The binder, a nanobody, covers a patch of strands and adjoining loops on the gliding motility lipoprotein GldH from Cytophagales, where charged side chains lie among aromatic and aliphatic ones. All structures and outcomes described here are a model's predictions, plausible but unverified by measurement.

Target sequence: MNNKQKLVKFLKKSLTISSMLVLSVWVLSCDSNAIFKSYEDLKETNWYVKNIPSFTFEVKDETVPYNIYLLIRNASQYPYNNLYVTRYIYGPDGKQISNRLEEVTLFDPKTGKPLGEGLGDIWDHKVLSTRNYMFPKKGKYTIKLKQYMRQDPLPYVMSVGVSVEKPLPPKQ

Starting binder sequence: QLQLVESGGGLVQAGGSMRLSCAASGSVGNWGSGWHRQAPGKQRELVAAISKGIASYDDSVKGRFTISRDNTKNTVYLQMNSLKVEDTAVYYCARREPFSPRKLYWGQGTQVTVSS

Predicted starting complex, target first:
């Protein structure tokens, strides 16, 4: 769905407020705290080292912390229990401000059970990358993800993405 | 709200074939898609699932059933061949939005009855 289609759907919802009060309160999930959530589908479910998915989002409030999650969809046929990813963050000036090698666990190494949410042989993972990250200023940031397994292409990785979220209220 | 509408069910003789369709009311191109079935007195169970050309099947239907989809029509299909009486059930379409805390969207179901 392109940006124009998203805008048209948003405007149509705004224009229908006054006539009949059908208040559909959809309780969105914890993802309703997300300032950004996006993913890229990988061609033929292969993640090539040269394919470095890029995700650009705007930080409007740099005074609060954010949780950064990696989004990974894999098939059960994925040949490892883990996935090494290098995560890069670029600031509004285009300069790199973070470069981290991260290990994501997709299957329990003792039992082989997938740690994600599934439908059949398809598993979605939302994995905490950085807790309470403080962006240094307002503006557009870019996160890039590069696979760092010793296999190129890495098979059975179907989608990769990023979610940037405000923390949930403190638990009592 | 996303709606899923199944069609193509009905009565068929054992050994016959049938194709089920599930049309979505909105764009679901990258969503996980699947078919479940529920026989009388039994729990709903997964039959087949597909996402981006990766398909999986319950052992009881492998080699007889094929799941496929047409993203231009937002439709997922279940081709059922060599049908057996034990395939008799209500078949439900399911879709999973990627990386969503919602588990599954469900259709209302379509009855498949296989007579001997």

Numbering runs sequentially along each chain, without an antibody scheme. At the start, CDR1 meets target Y39, D41 and R73, CDR2 covers target A75, I122 and M158, and CDR3 reaches from target K37 to L119. Each round makes one change to the template, the best design so far.

For binding, S to R at position 51 is predicted to be highly detrimental. In CDR2, serine hydrogen-bonds to target R73 and rests against I122, whereas the arginine variant cannot be placed reliably. A long, positive side chain may be repelled by target R73.

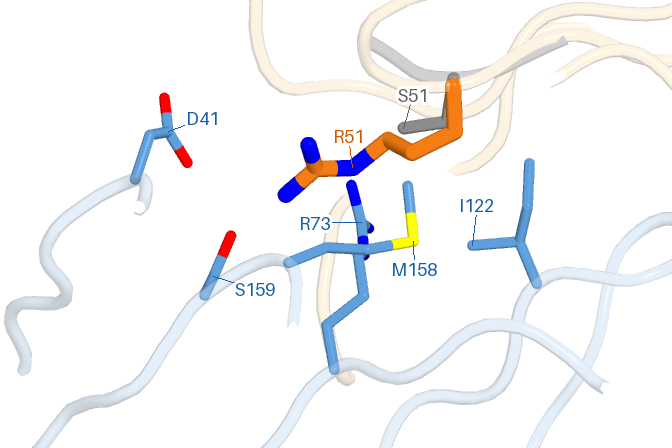
S to R at position 51, overlaid on the template's pose, with the old side chain gray, the new one orange and target D41, R73, I122 and M158 blue. In every panel, a dashed line is a polar contact in that particular model; some don't hold up in repeat predictions, and the text doesn't count them.

Applied to the template, E to W at position 97 strongly disfavors modelled binding. This CDR3 glutamate only grazes target D124, yet with tryptophan the model finds no convincing complex. The contacts do not explain the loss.

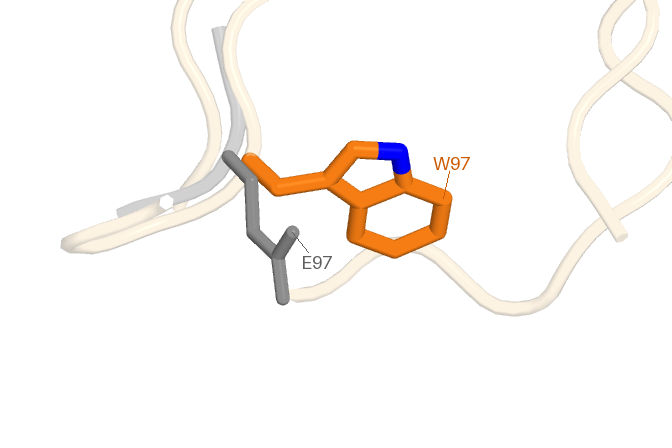
E to W at position 97, overlaid on the template's pose, with no target residue close enough to draw.

With S to T at position 100, the binder's grip is expected to hold steady. The CDR3 serine brushes target K37, and threonine brushes both K37 and E117. Binder R96 gains a salt bridge to target E117 without evident benefit, and the template stays.

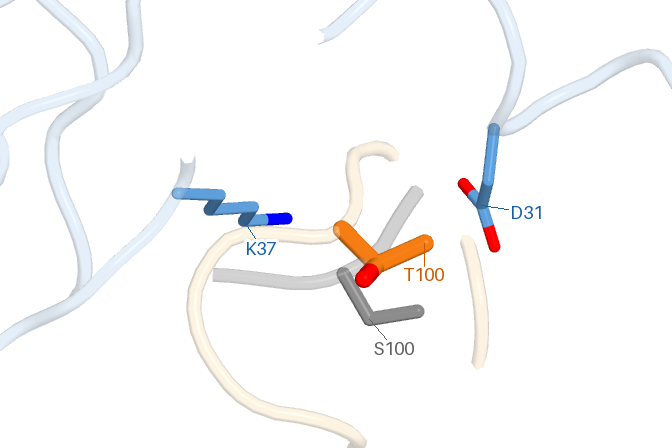
S to T at position 100, beside target D31 and K37.

The variant with S to T at position 33 is expected to bind on par with the template. Either CDR1 residue just skims target L119, so the extra methyl group seems to add little, and serine is kept.

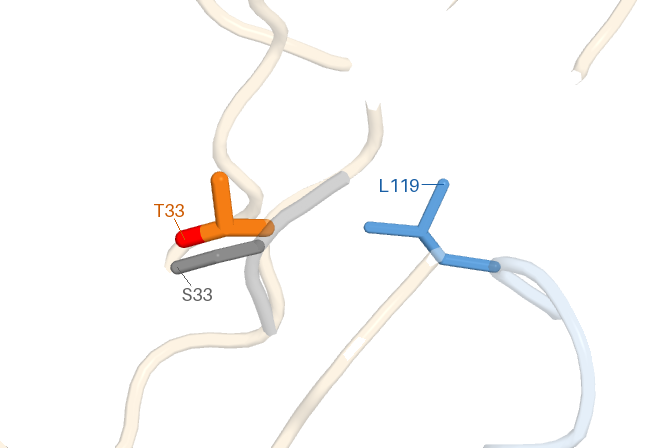
S to T at position 33, beside target L119.

As far as binding goes, W to T at position 31 is computed to be very harmful. The CDR1 tryptophan has only marginal contact with target R73, but threonine leaves the binder without a dependable placement. The ring may support the loop's own shape, though the contacts cannot show this.

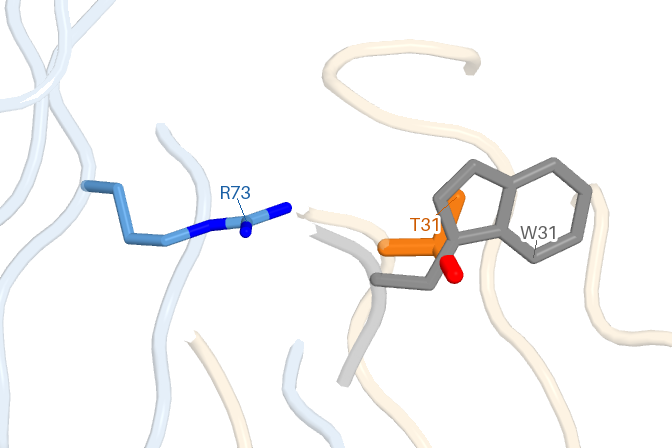
W to T at position 31, beside target R73.

On the template, N to R at position 30 favors predicted binding. The CDR1 asparagine hydrogen-bonds to target Y39 and D41. Arginine still lies against Y39, bonds to its backbone and forms a salt bridge with D41, while keeping its own backbone bond to target R73. The charge pairing probably outweighs a hydrogen bond lost between binder S56 and target D121. R30 joins the template.

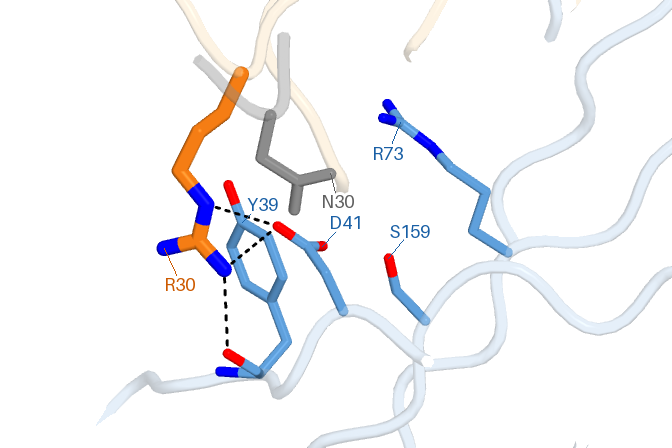
N to R at position 30, with target Y39, D41, R73 and S159.

Given S to L at position 51, the binder's hold is predicted to tighten. In this template serine packs only against target I122, while leucine spans R73, I122 and M158. Binder S56 regains its bond to target D121, though binder I54 leaves target I122. The site appears to welcome added bulk that is nonpolar, which would also fit arginine's failure here. L51 is carried forward.

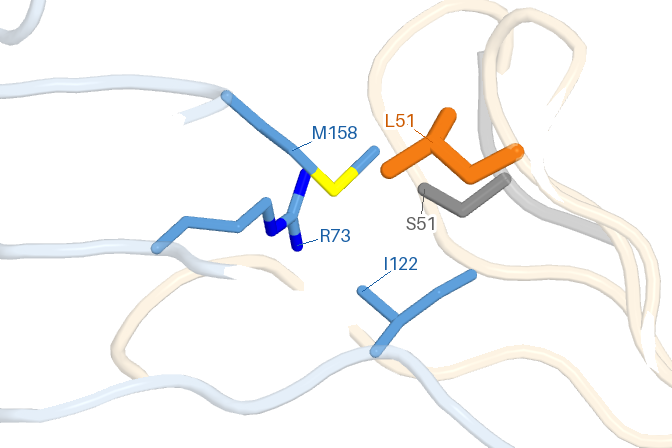
S to L at position 51, with target R73, I122 and M158.

The variant with G to P at position 32 is predicted to bind more strongly than the template. Glycine scarcely reaches target L119 and I122, whereas proline sits against both and against R73. It likely fills a small gap and may also stiffen CDR1. Nearby, binder I54 returns to target I122, binder R96 trades target L119 for a salt bridge with E117, and binder P98 parts from target R73. P32 enters the template.

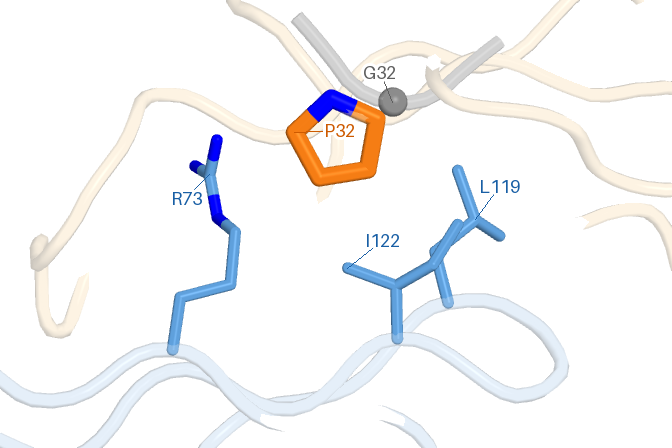
G to P at position 32, with target R73, L119 and I122.

In terms of binding, R to T at position 96 is predicted to be detrimental. The CDR3 arginine lies along target E117 and G118, pairing with the first's charge and bonding to the second's backbone. Threonine contacts target L119 instead, which binder L104 gives up. That small nonpolar contact seems a poor substitute for the polar links, and R96 stays.

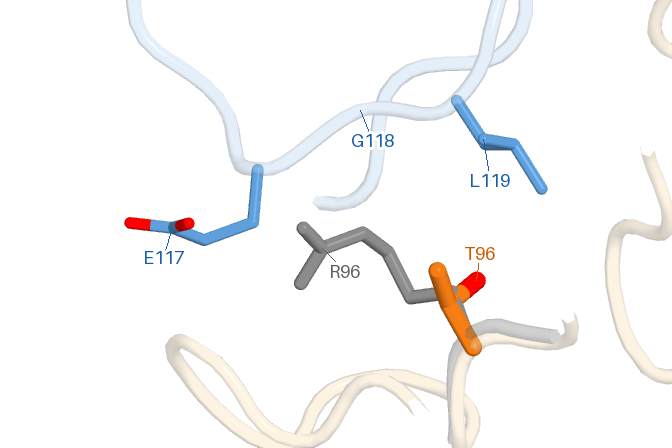
R to T at position 96, with target E117, G118 and L119.

Made in the template, R to Y at position 30 sharply disfavors computed binding. Only the backbone bond to target R73 survives, and the contacts with target Y39 and D41 vanish. Binder K52 takes up a salt bridge to target D41 without rescuing the design. The rigid ring apparently cannot engage this site as arginine or asparagine does.

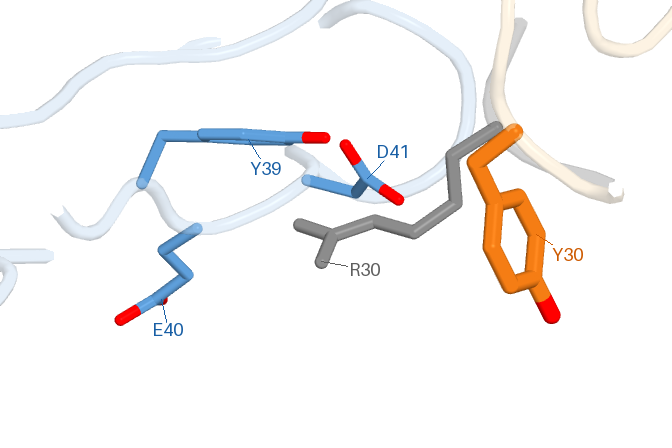
R to Y at position 30, with target Y39, E40 and D41.

With I to Q at position 54, the binder's grip is expected to loosen. The CDR2 isoleucine nestles among target T45, A75, I122, Y156 and M158, of which glutamine retains only M158. A flexible polar side chain seems ill suited to this largely nonpolar patch, and isoleucine is kept.

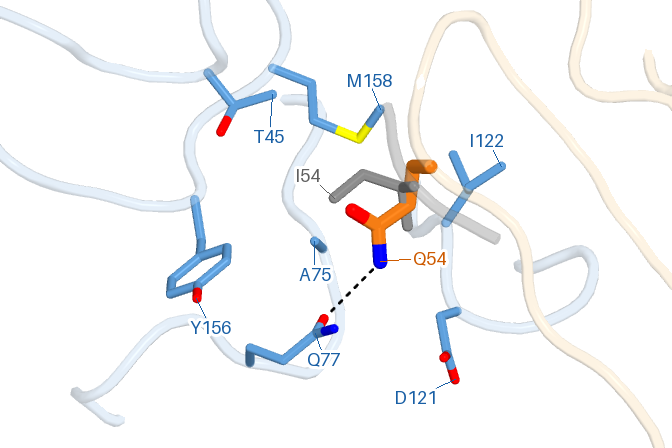
I to Q at position 54, with target T45, A75, I122, Y156 and M158.

The variant with A to I at position 55 is predicted to match the template in binding. Both residues sit at the fringe of the CDR2 interface, hardly reaching target D121. Contacts gained elsewhere, including binder I54 against target D121, bring no clear advantage, so alanine remains.

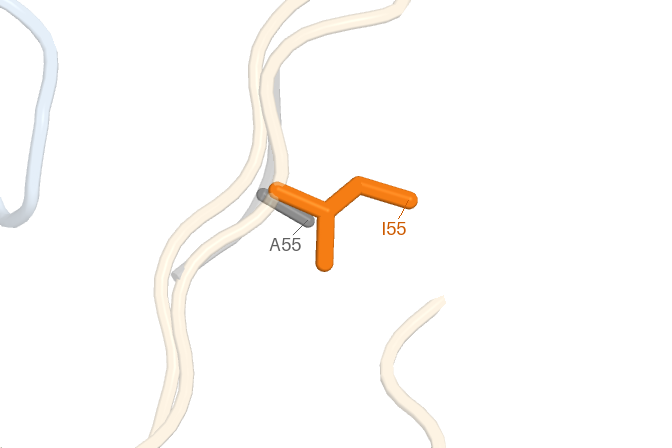
A to I at position 55, with no target residue close enough to draw.

For binding, A to W at position 49 is modelled as severely detrimental. The CDR2 alanine fits against target L119. Tryptophan meets target I122 instead and the binder shifts, parting binder L51 from target M158 and binder I54 from target A75. Binder R30 also loses its backbone bond to target R73. There is probably too little room for the ring.

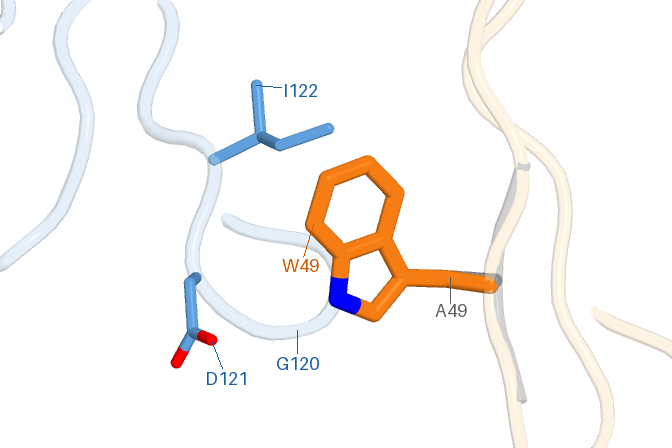
A to W at position 49, with the template overlaid on the new pose, near target G120, D121 and I122.

Applied to the template, P to W at position 32 heavily disfavors predicted binding. Of proline's partners, tryptophan keeps target L119 but loses R73 and I122. The binder moves, taking its I54 off target A75 and Y156, and new CDR3 contacts do not compensate. The gap that proline fills appears too small for tryptophan.

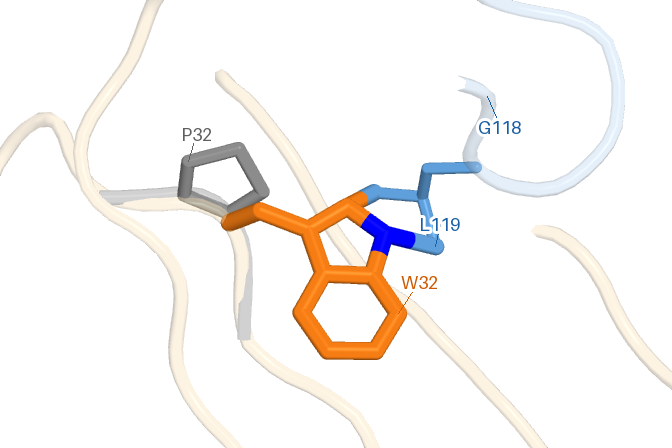
P to W at position 32, with the template overlaid on the new pose, near target G118 and L119.

Given A to F at position 49, the binder's hold is expected to loosen greatly. Phenylalanine keeps target L119 and adds G120 and I122. However, binder P32 loses target I122, and binder R30 and I54 again lose target R73 and A75, respectively. As with tryptophan, bulk here seems to pry other residues off the surface.

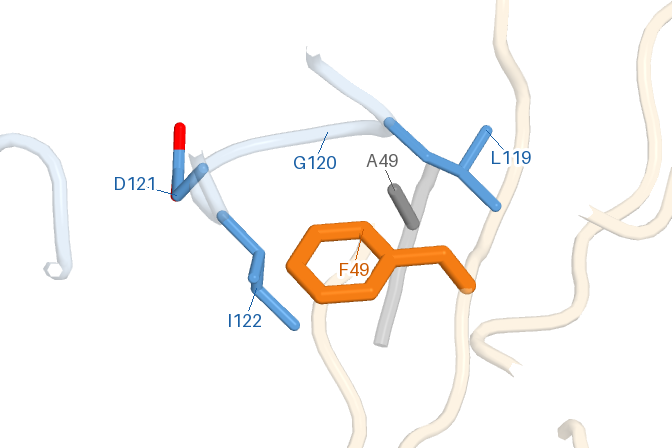
A to F at position 49, with target L119, G120, D121 and I122.

The variant with F to N at position 99 is expected to bind far more weakly than the template. This CDR3 phenylalanine lodges among target Y39, L71, I72, R73, D124 and H125, and its backbone bonds to target K37 and D124. With asparagine, no trustworthy complex emerges, suggesting that the ring is an anchor a small amide cannot replace.

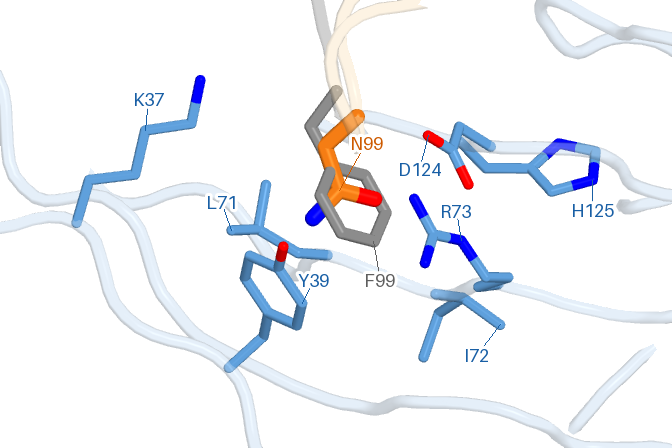
F to N at position 99, overlaid on the template's pose, with target K37, Y39, L71, I72, R73, D124 and H125.

As far as binding goes, I to L at position 50 is predicted to be neutral. Both isomers make only glancing contact from CDR2 with target I122, which may be why their shape matters little. The template keeps isoleucine.

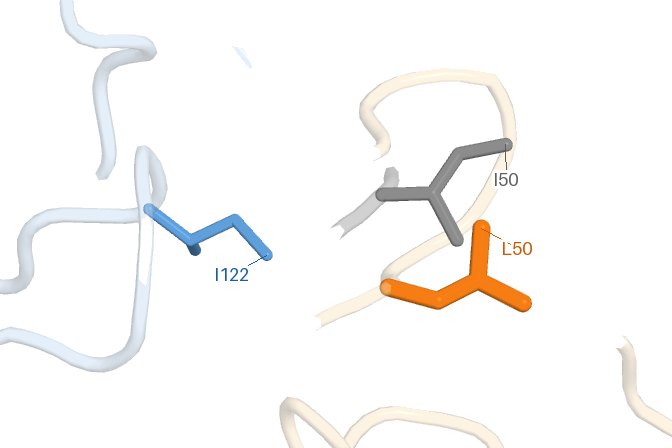
I to L at position 50, beside target I122.

On the template, I to Y at position 54 leaves modelled binding about the same. Tyrosine gives up target T45 and Y156, keeps A75, I122 and M158, and hydrogen-bonds to Q77 and D121. Binder S56 loses target D121, and binder P32 loses target L119. Unlike glutamine, the ring preserves much of the packing, and gains and losses seem to cancel. Isoleucine stays.

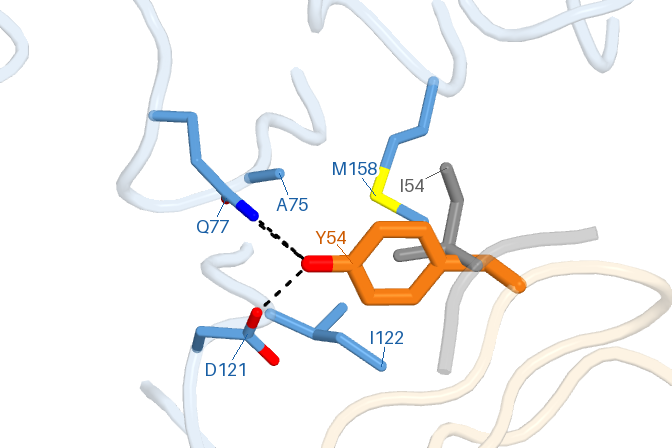
I to Y at position 54, with the template overlaid on the new pose, near target A75, Q77, D121, I122 and M158.

The best design combines N to R at position 30, G to P at position 32 and S to L at position 51. It is predicted to bind far better than the start, with a confidently modelled interface.

Final binder sequence: QLQLVESGGGLVQAGGSMRLSCAASGSVGRWPSGWHRQAPGKQRELVAAILKGIASYDDSVKGRFTISRDNTKNTVYLQMNSLKVEDTAVYYCARREPFSPRKLYWGQGTQVTVSS

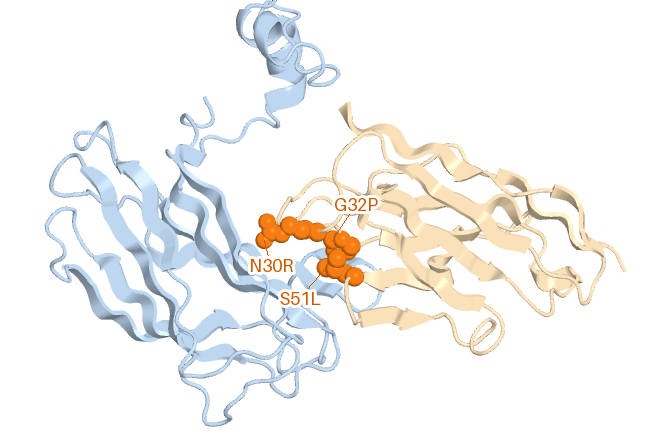
The whole final complex, with the target pale blue, the binder pale orange and side chains that differ from the start as orange spheres.

The predictions favor a binder with close nonpolar packing flanked by salt bridges. Binder F99 supplies the aromatic anchor beside target Y39 and R73. A compact proline at binder position 32 and leucine at 51 cover target R73 and I122, while position 54 suits isoleucine or tyrosine over target A75 and M158. Arginines at binder positions 30 and 96 pair with target D41 and E117, respectively. The predictions also favor keeping binder W31 and E97 despite their sparse contacts, and show little gain from the modest changes tried at 33, 50, 55 and 100. They argue against large rings at binder positions 30, 32 and 49, arginine at 51, threonine at 96, and polar amides at 54 and 99.